Researcher: The target is a type II toxin-antitoxin system VapC family toxin from Moraxella.

Target sequence: MTKLLIDTDVMIKLTRGNNQAIQLLNTYQKQHQLCVSSINRYELLIGSRNKSELKDLLELLTFFNTLSLNNEIAQMAEKLIIDYNLSHNLQLADALIASTALVNDVGLLSRNKKDFQYTDKINLISYPNS

Starting nanobody, numbered sequentially along the chain: QVQLVETGGGSVQAGDSLTLSCAASERLFLLKAIGWYRQVPGKEREPVAALRFLGSRTNYADSVEGRFTISRDNAKNTMYLRMSSLKPEDTAVYYCAADLVGEDGEVTRYWGQGTQVTVSS

The two are predicted to dock like this:
């Protein structure tokens, strides 16, 4: 079963109980192992406003496999920043997420393709009707 | 087609504890809600406990609050109702329910077959 990396903007839709996002990921999980990167986890955790939201988020994250940050991903992220920060304003979090996808050879499902589309060799999967 | 199966019912004495389990026929992933209901012969099926997707919002019937706990174990694809301090009034057939989002974005509720709980004084 192939792995699919879910970007933070899609995960935010899930945290809000969005039916379209729920249905989409329920469909994808039949064919894919759904994953999040360490960076996606950090962005979601930082966004929690209280202990109730944090508890809900931690429960949601148990549904996903974590593709953990490692030395290879960190080195790739530096390369992407060198290549794309000045030309495309590539930000640290996006570099690490893209590098997680590249190092693990997995597709990235995101609602915001413009932040990743210039990245060499990345396999972007568009969120429908976004 | 999703099928839900309750287990763990039986006969117990007042004051005892009992845990009901609800297993799905296939892996359920993201659910809109889960719930437990009960029915006494001759009466309408009544809600006992509900747990909504996100919001950690549990709702309990007044008659069971503080005694019953609804939960879900996502790794085991199983839903639970932990019942403590059982009373004869808790005697009923207990049903689990799951609310799923279909391909059209509509929510559909699926029901189990029910399991009997009998509490003797």
């Amino acid at each position: 079963m192939t792995k699919l990396l879910i970007d933070t903007d899609v995960m935010i839709k899930l945290t809000r109980g969005n039916n379209q996002a729920i249905q989409l990921l329920n469909t994808y999980q039949k064919q894919h192992q759904l994953c999040v990167s360490s960076i996606n986890r950090y962005e979601l955790l930082i966004g929690s406003r209280n202990k109730s939201e944090l508890k809900d988020l931690l429960e949601l994250l148990t549904f996903f496999n974590t593709l953990s940050l490692n030395n290879e991903i960190a080195q790739m992220a530096e390369k992407l920043i060198i290549d794309y920060n000045l030309s495309h304003n590539l930000q640290l979090a996006d570099a690490l997420i893209a590098s997680t996808a590249l190092v693990n050879d997995v597709g990235l499902l995101s609602r915001n393709k413009k932040d990743f589309q210039y990245t060499d060799k990345i396999n972007l999967i568009s969120y429908p009707n976004s | 087609q999703v099928q839900l199966v309750e287990t763990g019912g039986g006969s117990v004495q007042a004051g005892d504890s009992l845990t009901l389990s609800c297993a799905a026929s296939e892996r359920l992933f993201l659910l809109k809600a889960i719930g437990w209901y009960r029915q006494v012969p001759g009466k309408e099926r009544e809600p006992v406990a509900a747990l909504r997707f996100l919001g950690s919002r549990t709702n309990y019937a007044d008659s069971v609050e503080g005694r019953f706990t609804i939960s879900r174990d996502n790794a085991k694809n199983t839903m639970y109702l932990r019942m403590s301090s059982l009373k004869p009034e808790d005697t009923a057939v207990y049903y689990c329910a799951a609310d799923l989002v279909g391909e059209d974005g509509e929510v559909t509720r699926y029901w189990g077959q029910g399991t009997q709980v009998t509490v003797s004084s």

Modeller: None of these binders has been made or tested; all structures and binding effects are predictions.

Researcher: The first round is L30->G + V107->T, in the binder's CDR1 and CDR3 loops. What is your verdict: a help, a hindrance, or neither for binding?

Modeller: A large hindrance, by prediction. Binder L30 rests against target L14, I22 and F63 and makes a backbone hydrogen bond to N26, while binder V107 only grazes target N19. The variant has no reliably modelled position on the target. Stripping leucine from a hydrophobic patch is a plausible cause, but the two changes cannot be separated. The starting design remains the parent sequence.

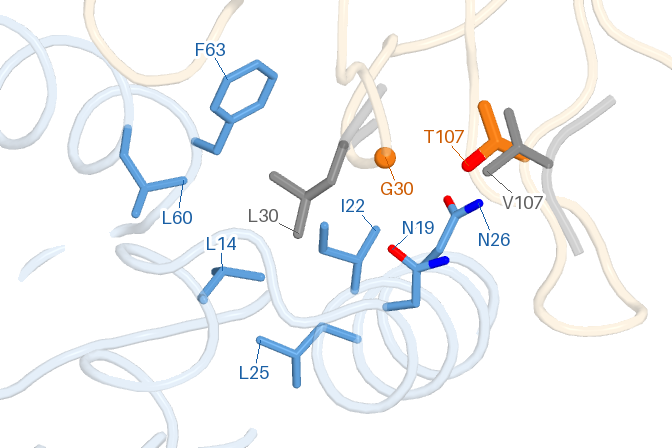
L30->G + V107->T near target L14, N19, I22, N26 and F63, with old side chains in gray, new ones in orange and target residues in blue. Only one of the repeated predictions is pictured each time, with dashes for its possible hydrogen bonds; the text follows the consensus of the predictions, so the two can differ.

Researcher: True or false: L30->M would outperform the parent sequence in binding.

Modeller: False, it is predicted to underperform, so leucine stays. Methionine keeps the backbone bond to target N26 and the contacts with L14 and F63, but leaves I22 and lies against N26 and F64. Binder F53 also gains target F63. The patch may suit branched leucine better than a longer, more flexible chain.

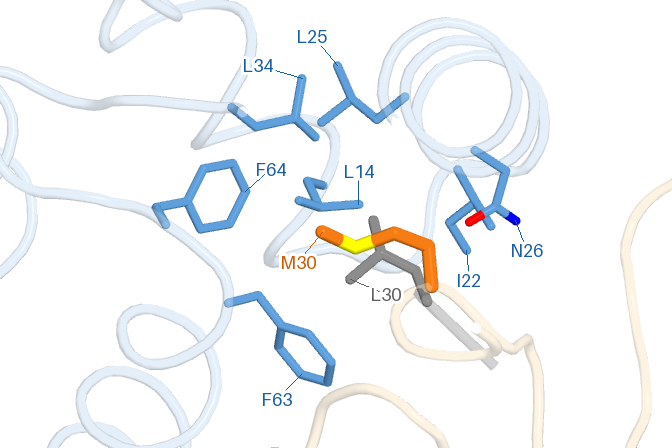
L30->M among target L14, I22, N26, F63 and F64.

Researcher: For F53->L, in CDR2, which way does binding move, if at all?

Modeller: Upward: predicted binding improves, and this becomes the parent sequence. Phenylalanine touches target I22 and L60; leucine keeps both and adds F63. A smaller hydrophobic side chain may settle more easily against this helical surface.

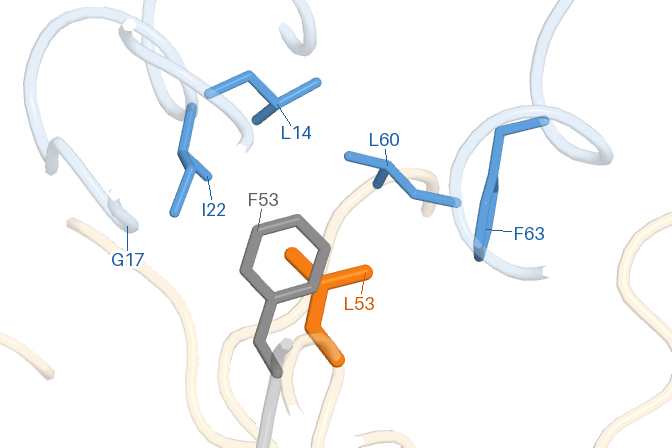
F53->L beside target I22, L60 and F63.

Researcher: Is G102->S, in CDR3, likely to gain or lose affinity?

Modeller: Likely neither; predicted affinity holds. Glycine and serine both just brush target Q23, so the added hydroxyl seems to have little to work with. The change is not kept.

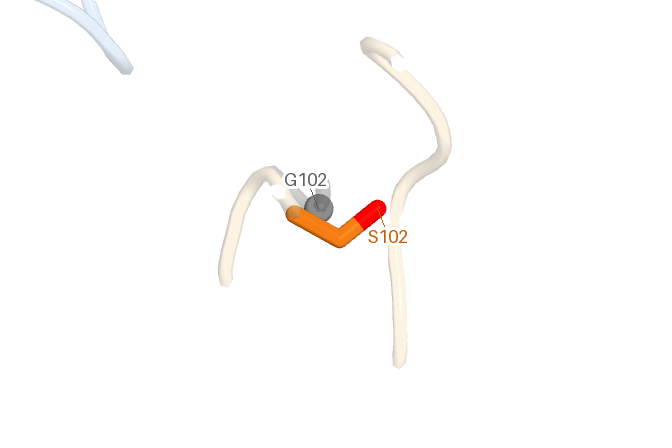
G102->S, with no target residue near enough to be drawn.

Researcher: Would L54->N, in CDR2, be a help, a hindrance, or neither?

Modeller: Neither, really, in the predictions. Leucine leans on target T15, whereas asparagine leans on R16, and binder L53 loses target F63. Apparently neither that contact nor a large hydrophobic side chain at binder position 54 is essential. The parent sequence stands.

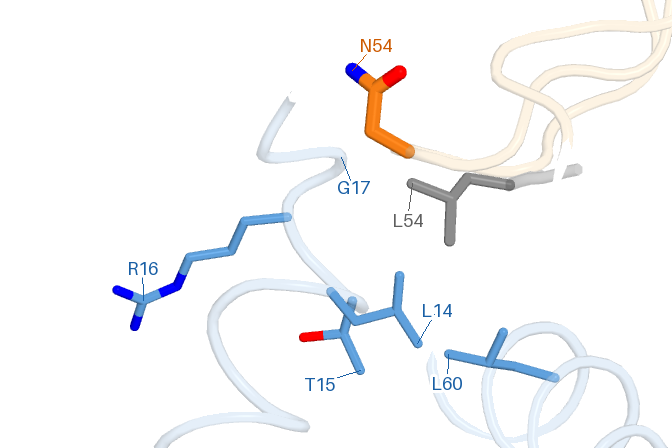
L54->N next to target T15 and R16.

Researcher: True or false: F29->L, in CDR1, would bind better than the parent sequence.

Modeller: False, it is expected to bind far worse and is dropped. Binder F29 spans target L25, N26, Q29, L34 and F63. Leucine retains Q29, L34 and F63 but loses L25 and N26. That suggests hydrophobic character alone is insufficient here, and the breadth of the ring matters.

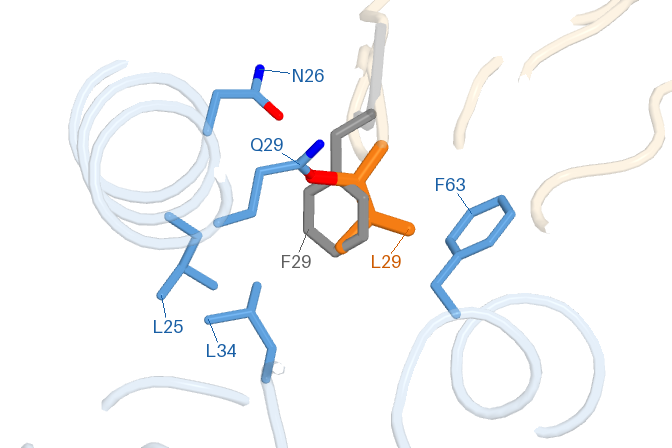
F29->L among target L25, N26, Q29, L34 and F63.

Researcher: In which direction, if any, does F29->N take binding?

Modeller: Downward: predicted binding deteriorates sharply, so phenylalanine stays. Asparagine touches target Q29 and hydrogen bonds to it, but gives up the ring's other partners. A small polar amide seems a poor replacement for an aromatic face covering target L25, L34 and F63.

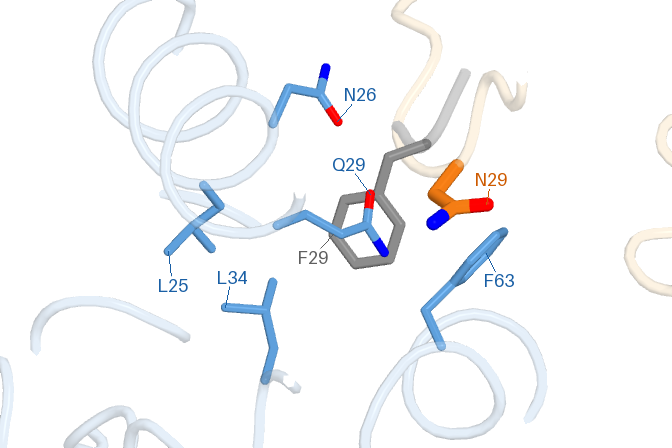
F29->N with target L25, N26, Q29, L34 and F63.

Researcher: Assess whether L30->A + L53->W is likely to gain or lose affinity.

Modeller: It is predicted to lose a great deal, and neither change is kept. In the parent sequence, binder L30 meets target L14, I22, L25 and F63, with its backbone bond to N26; alanine merely touches N26. At binder position 53, tryptophan retains target L60 and F63 but loses I22.

Elsewhere, binder F29 gains target L14, binder L54 gains target L60, and binder R72 forms a salt bridge with target E59. These additions evidently do not compensate. Alanine may be too small, tryptophan too bulky, or both.

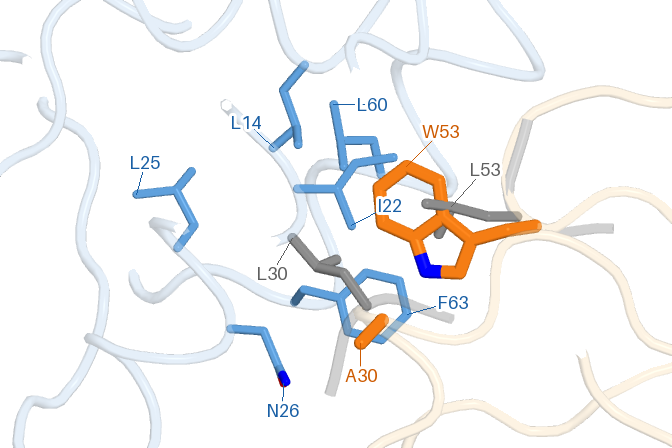
L30->A + L53->W near target L14, I22, L25, N26, L60 and F63.

Researcher: What is your verdict on G105->L, in CDR3: help, hindrance, or neither?

Modeller: A help to predicted binding, and it joins the parent sequence. Glycine offers a backbone hydrogen bond to target N19. Leucine preserves it and lays a side chain across N19, Q20 and Q23. Although these helix residues are polar, their side chains have carbon stretches that leucine can cover, which may explain the gain.

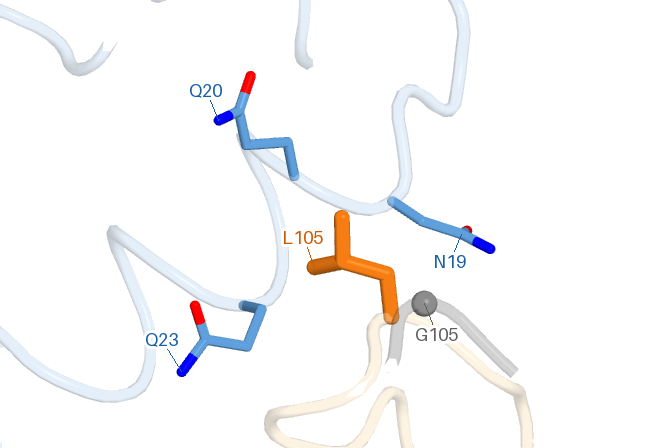
G105->L alongside target N19, Q20 and Q23.

Researcher: True or false: L30->H + G55->F, in CDR1 and CDR2, would outperform the parent sequence.

Modeller: False, it is predicted to fall far short, and both changes are discarded. Binder L30 normally sits against target L14, L25 and F63 and bonds through its backbone to N26, while binder G55 has a backbone hydrogen bond to target D56. The variant's placement is too uncertain to read new contacts. A polar ring in the hydrophobic patch could be responsible, as could bulk replacing a flexible glycine.

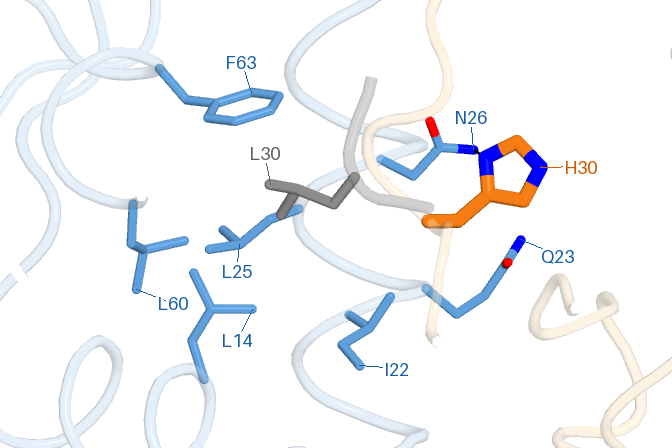
L30->H amid target L14, I22, L25, N26 and F63.

Researcher: For G102->T, indicate the direction of any shift in binding.

Modeller: No shift is predicted, and glycine stays. Threonine only skims target Q23, as glycine and serine do. This CDR3 position appears to lie at the fringe of the interface.

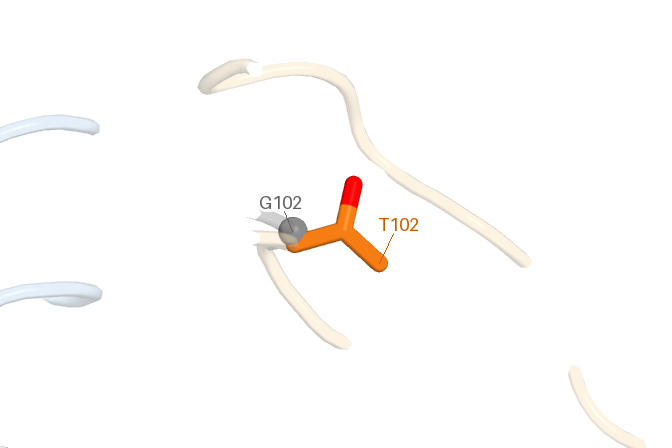
G102->T, with no target residue within drawing range.

Researcher: Would you expect G55->N to gain or lose affinity?

Modeller: It is expected to lose affinity, so it is not carried forward. Glycine's backbone hydrogen bond to target D56 gives way to a glancing contact. Binder L30 loses target F63, binder L53 loses target L60, and binder L54 trades target T15 for L14. Glycine may permit a loop shape that keeps these neighbours in place.

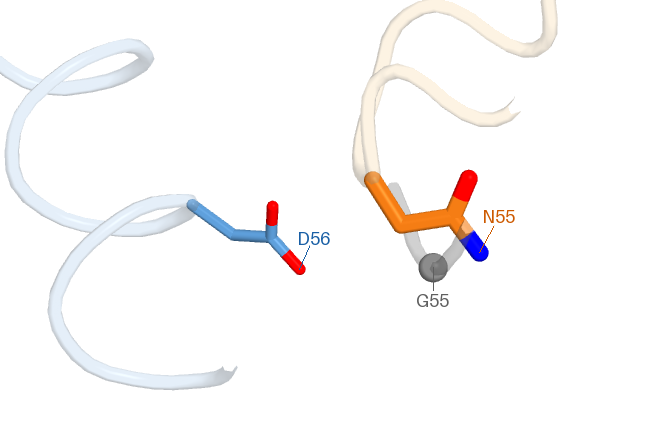
G55->N beside target D56.

Researcher: Is K32->L, in CDR1, a help, a hindrance, or neither?

Modeller: A severe hindrance to modelled binding, so lysine stays. Binder K32 hydrogen bonds to the backbone of target G17 and to N19, and rests on I22. Leucine makes no lasting contact with the target. It probably lacks both the reach and the hydrogen bond donor that this polar spot calls for.

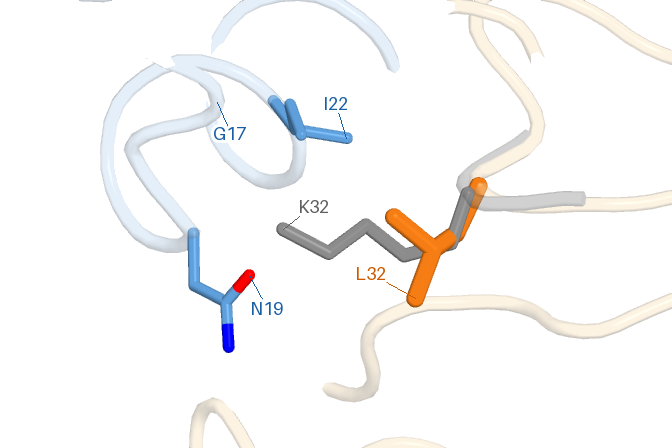
K32->L near target G17, N19 and I22.

Researcher: True or false: L30->M would outperform the parent sequence now that it carries L53 and L105.

Modeller: False, it again underperforms in predicted binding and is left out. Methionine keeps target L14, F63 and the backbone bond to N26, and exchanges L25 for L60 and F64. Meanwhile, binder L53 loses target L60. The same outcome in both backgrounds suggests that leucine's shape matters more than extra reach.

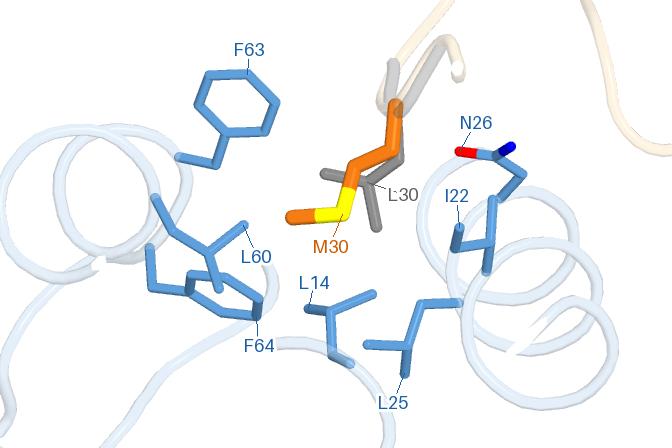
L30->M with target L14, L25, N26, L60, F63 and F64.

Researcher: Which way, if any, does binding go with F29->Y?

Modeller: Neither way; computed binding is about level, and the parent sequence keeps phenylalanine. Both rings contact target N26, Q29, L34 and F63, and tyrosine adds a hydrogen bond to the backbone of F63. That bond may only repay the cost of taking the hydroxyl out of water. Set beside leucine and asparagine, this points to the aromatic ring as the useful feature.

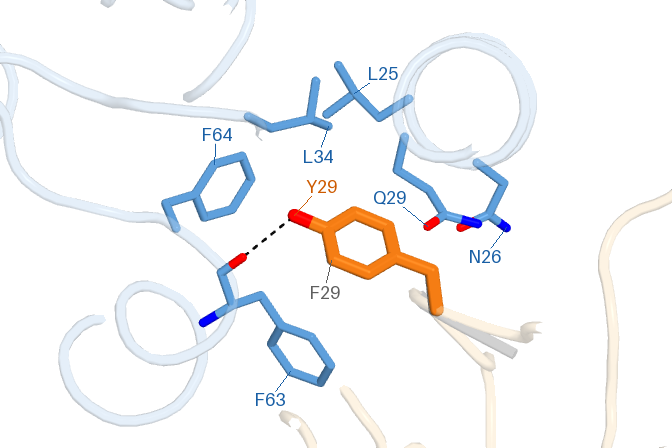
F29->Y among target N26, Q29, L34 and F63.

Researcher: Assess whether L54->A + E106->T, in CDR2 and CDR3, is likely to gain or lose affinity.

Modeller: It is predicted to gain affinity, and both changes are kept. Binder position 54 moves from target T15 to R16, and binder L53 loses target F63. Neither glutamate nor threonine at binder position 106 has a stable target contact. The contacts do not explain the gain, since L54->N produces the same shifts without benefit. The smaller side chain or the removed negative charge could matter, but neither change appears alone.

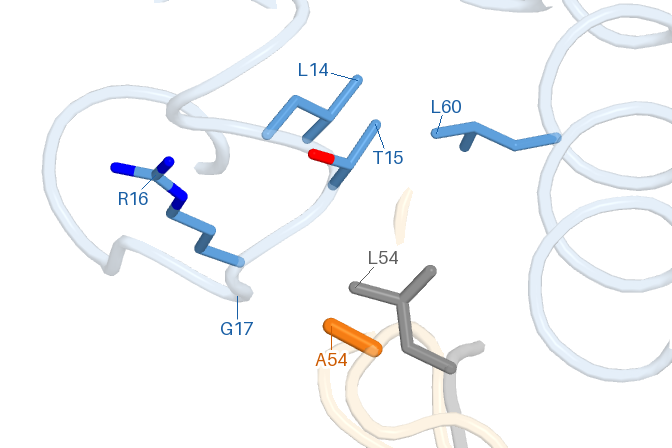
L54->A beside target T15 and R16.

Researcher: Which design comes out best overall?

Modeller: The one carrying F53->L + L54->A + G105->L + E106->T. Its interface is modelled with confidence, and it is predicted to bind far better than the starting design.

Final sequence: QVQLVETGGGSVQAGDSLTLSCAASERLFLLKAIGWYRQVPGKEREPVAALRLAGSRTNYADSVEGRFTISRDNAKNTMYLRMSSLKPEDTAVYYCAADLVGEDLTVTRYWGQGTQVTVSS

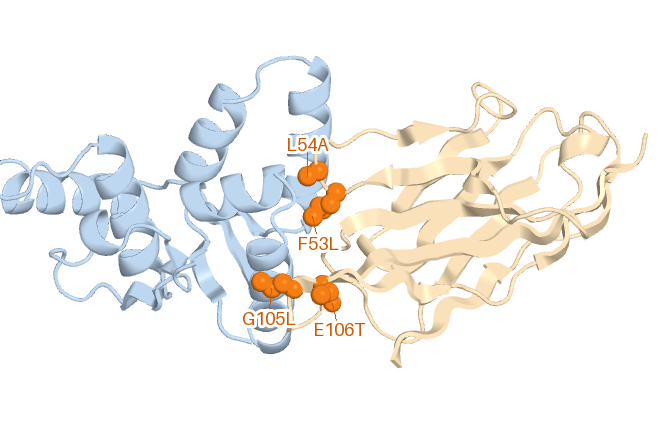
The whole final complex, with the target in pale blue, the binder in pale orange and the side chains that differ from the start as orange spheres.

Researcher: So what does this target want from a binder?

Modeller: The predictions favor a CDR1 that covers the hydrophobic patch and bonds to its polar edge. That means an aromatic ring at binder position 29, against target L25, L34 and F63; leucine at binder position 30, against target L14, L25 and F63; and lysine at binder position 32, reaching target G17 and N19.

In CDR2, they favor leucine over phenylalanine at 53, next to target I22, and glycine at 55. In CDR3, they favor leucine at 105, along target N19, Q20 and Q23. Binder A54 and T106 are favored as a pair, while position 102 accepts serine or threonine without benefit. The final interface also has binder S56 bonding to target D56, binder V101 against target N19, I22 and Q23, and binder framework residues R72 and N74 against target F63, though no round varies them.

The predictions argue against leucine or asparagine at binder position 29, methionine at 30, leucine at 32 and asparagine at 55. Glycine, alanine and histidine at 30 are suspect too, though each appears only alongside another change. An added contact or hydrogen bond is not enough by itself: the favored designs preserve the CDR1 anchors and refine the fit around them.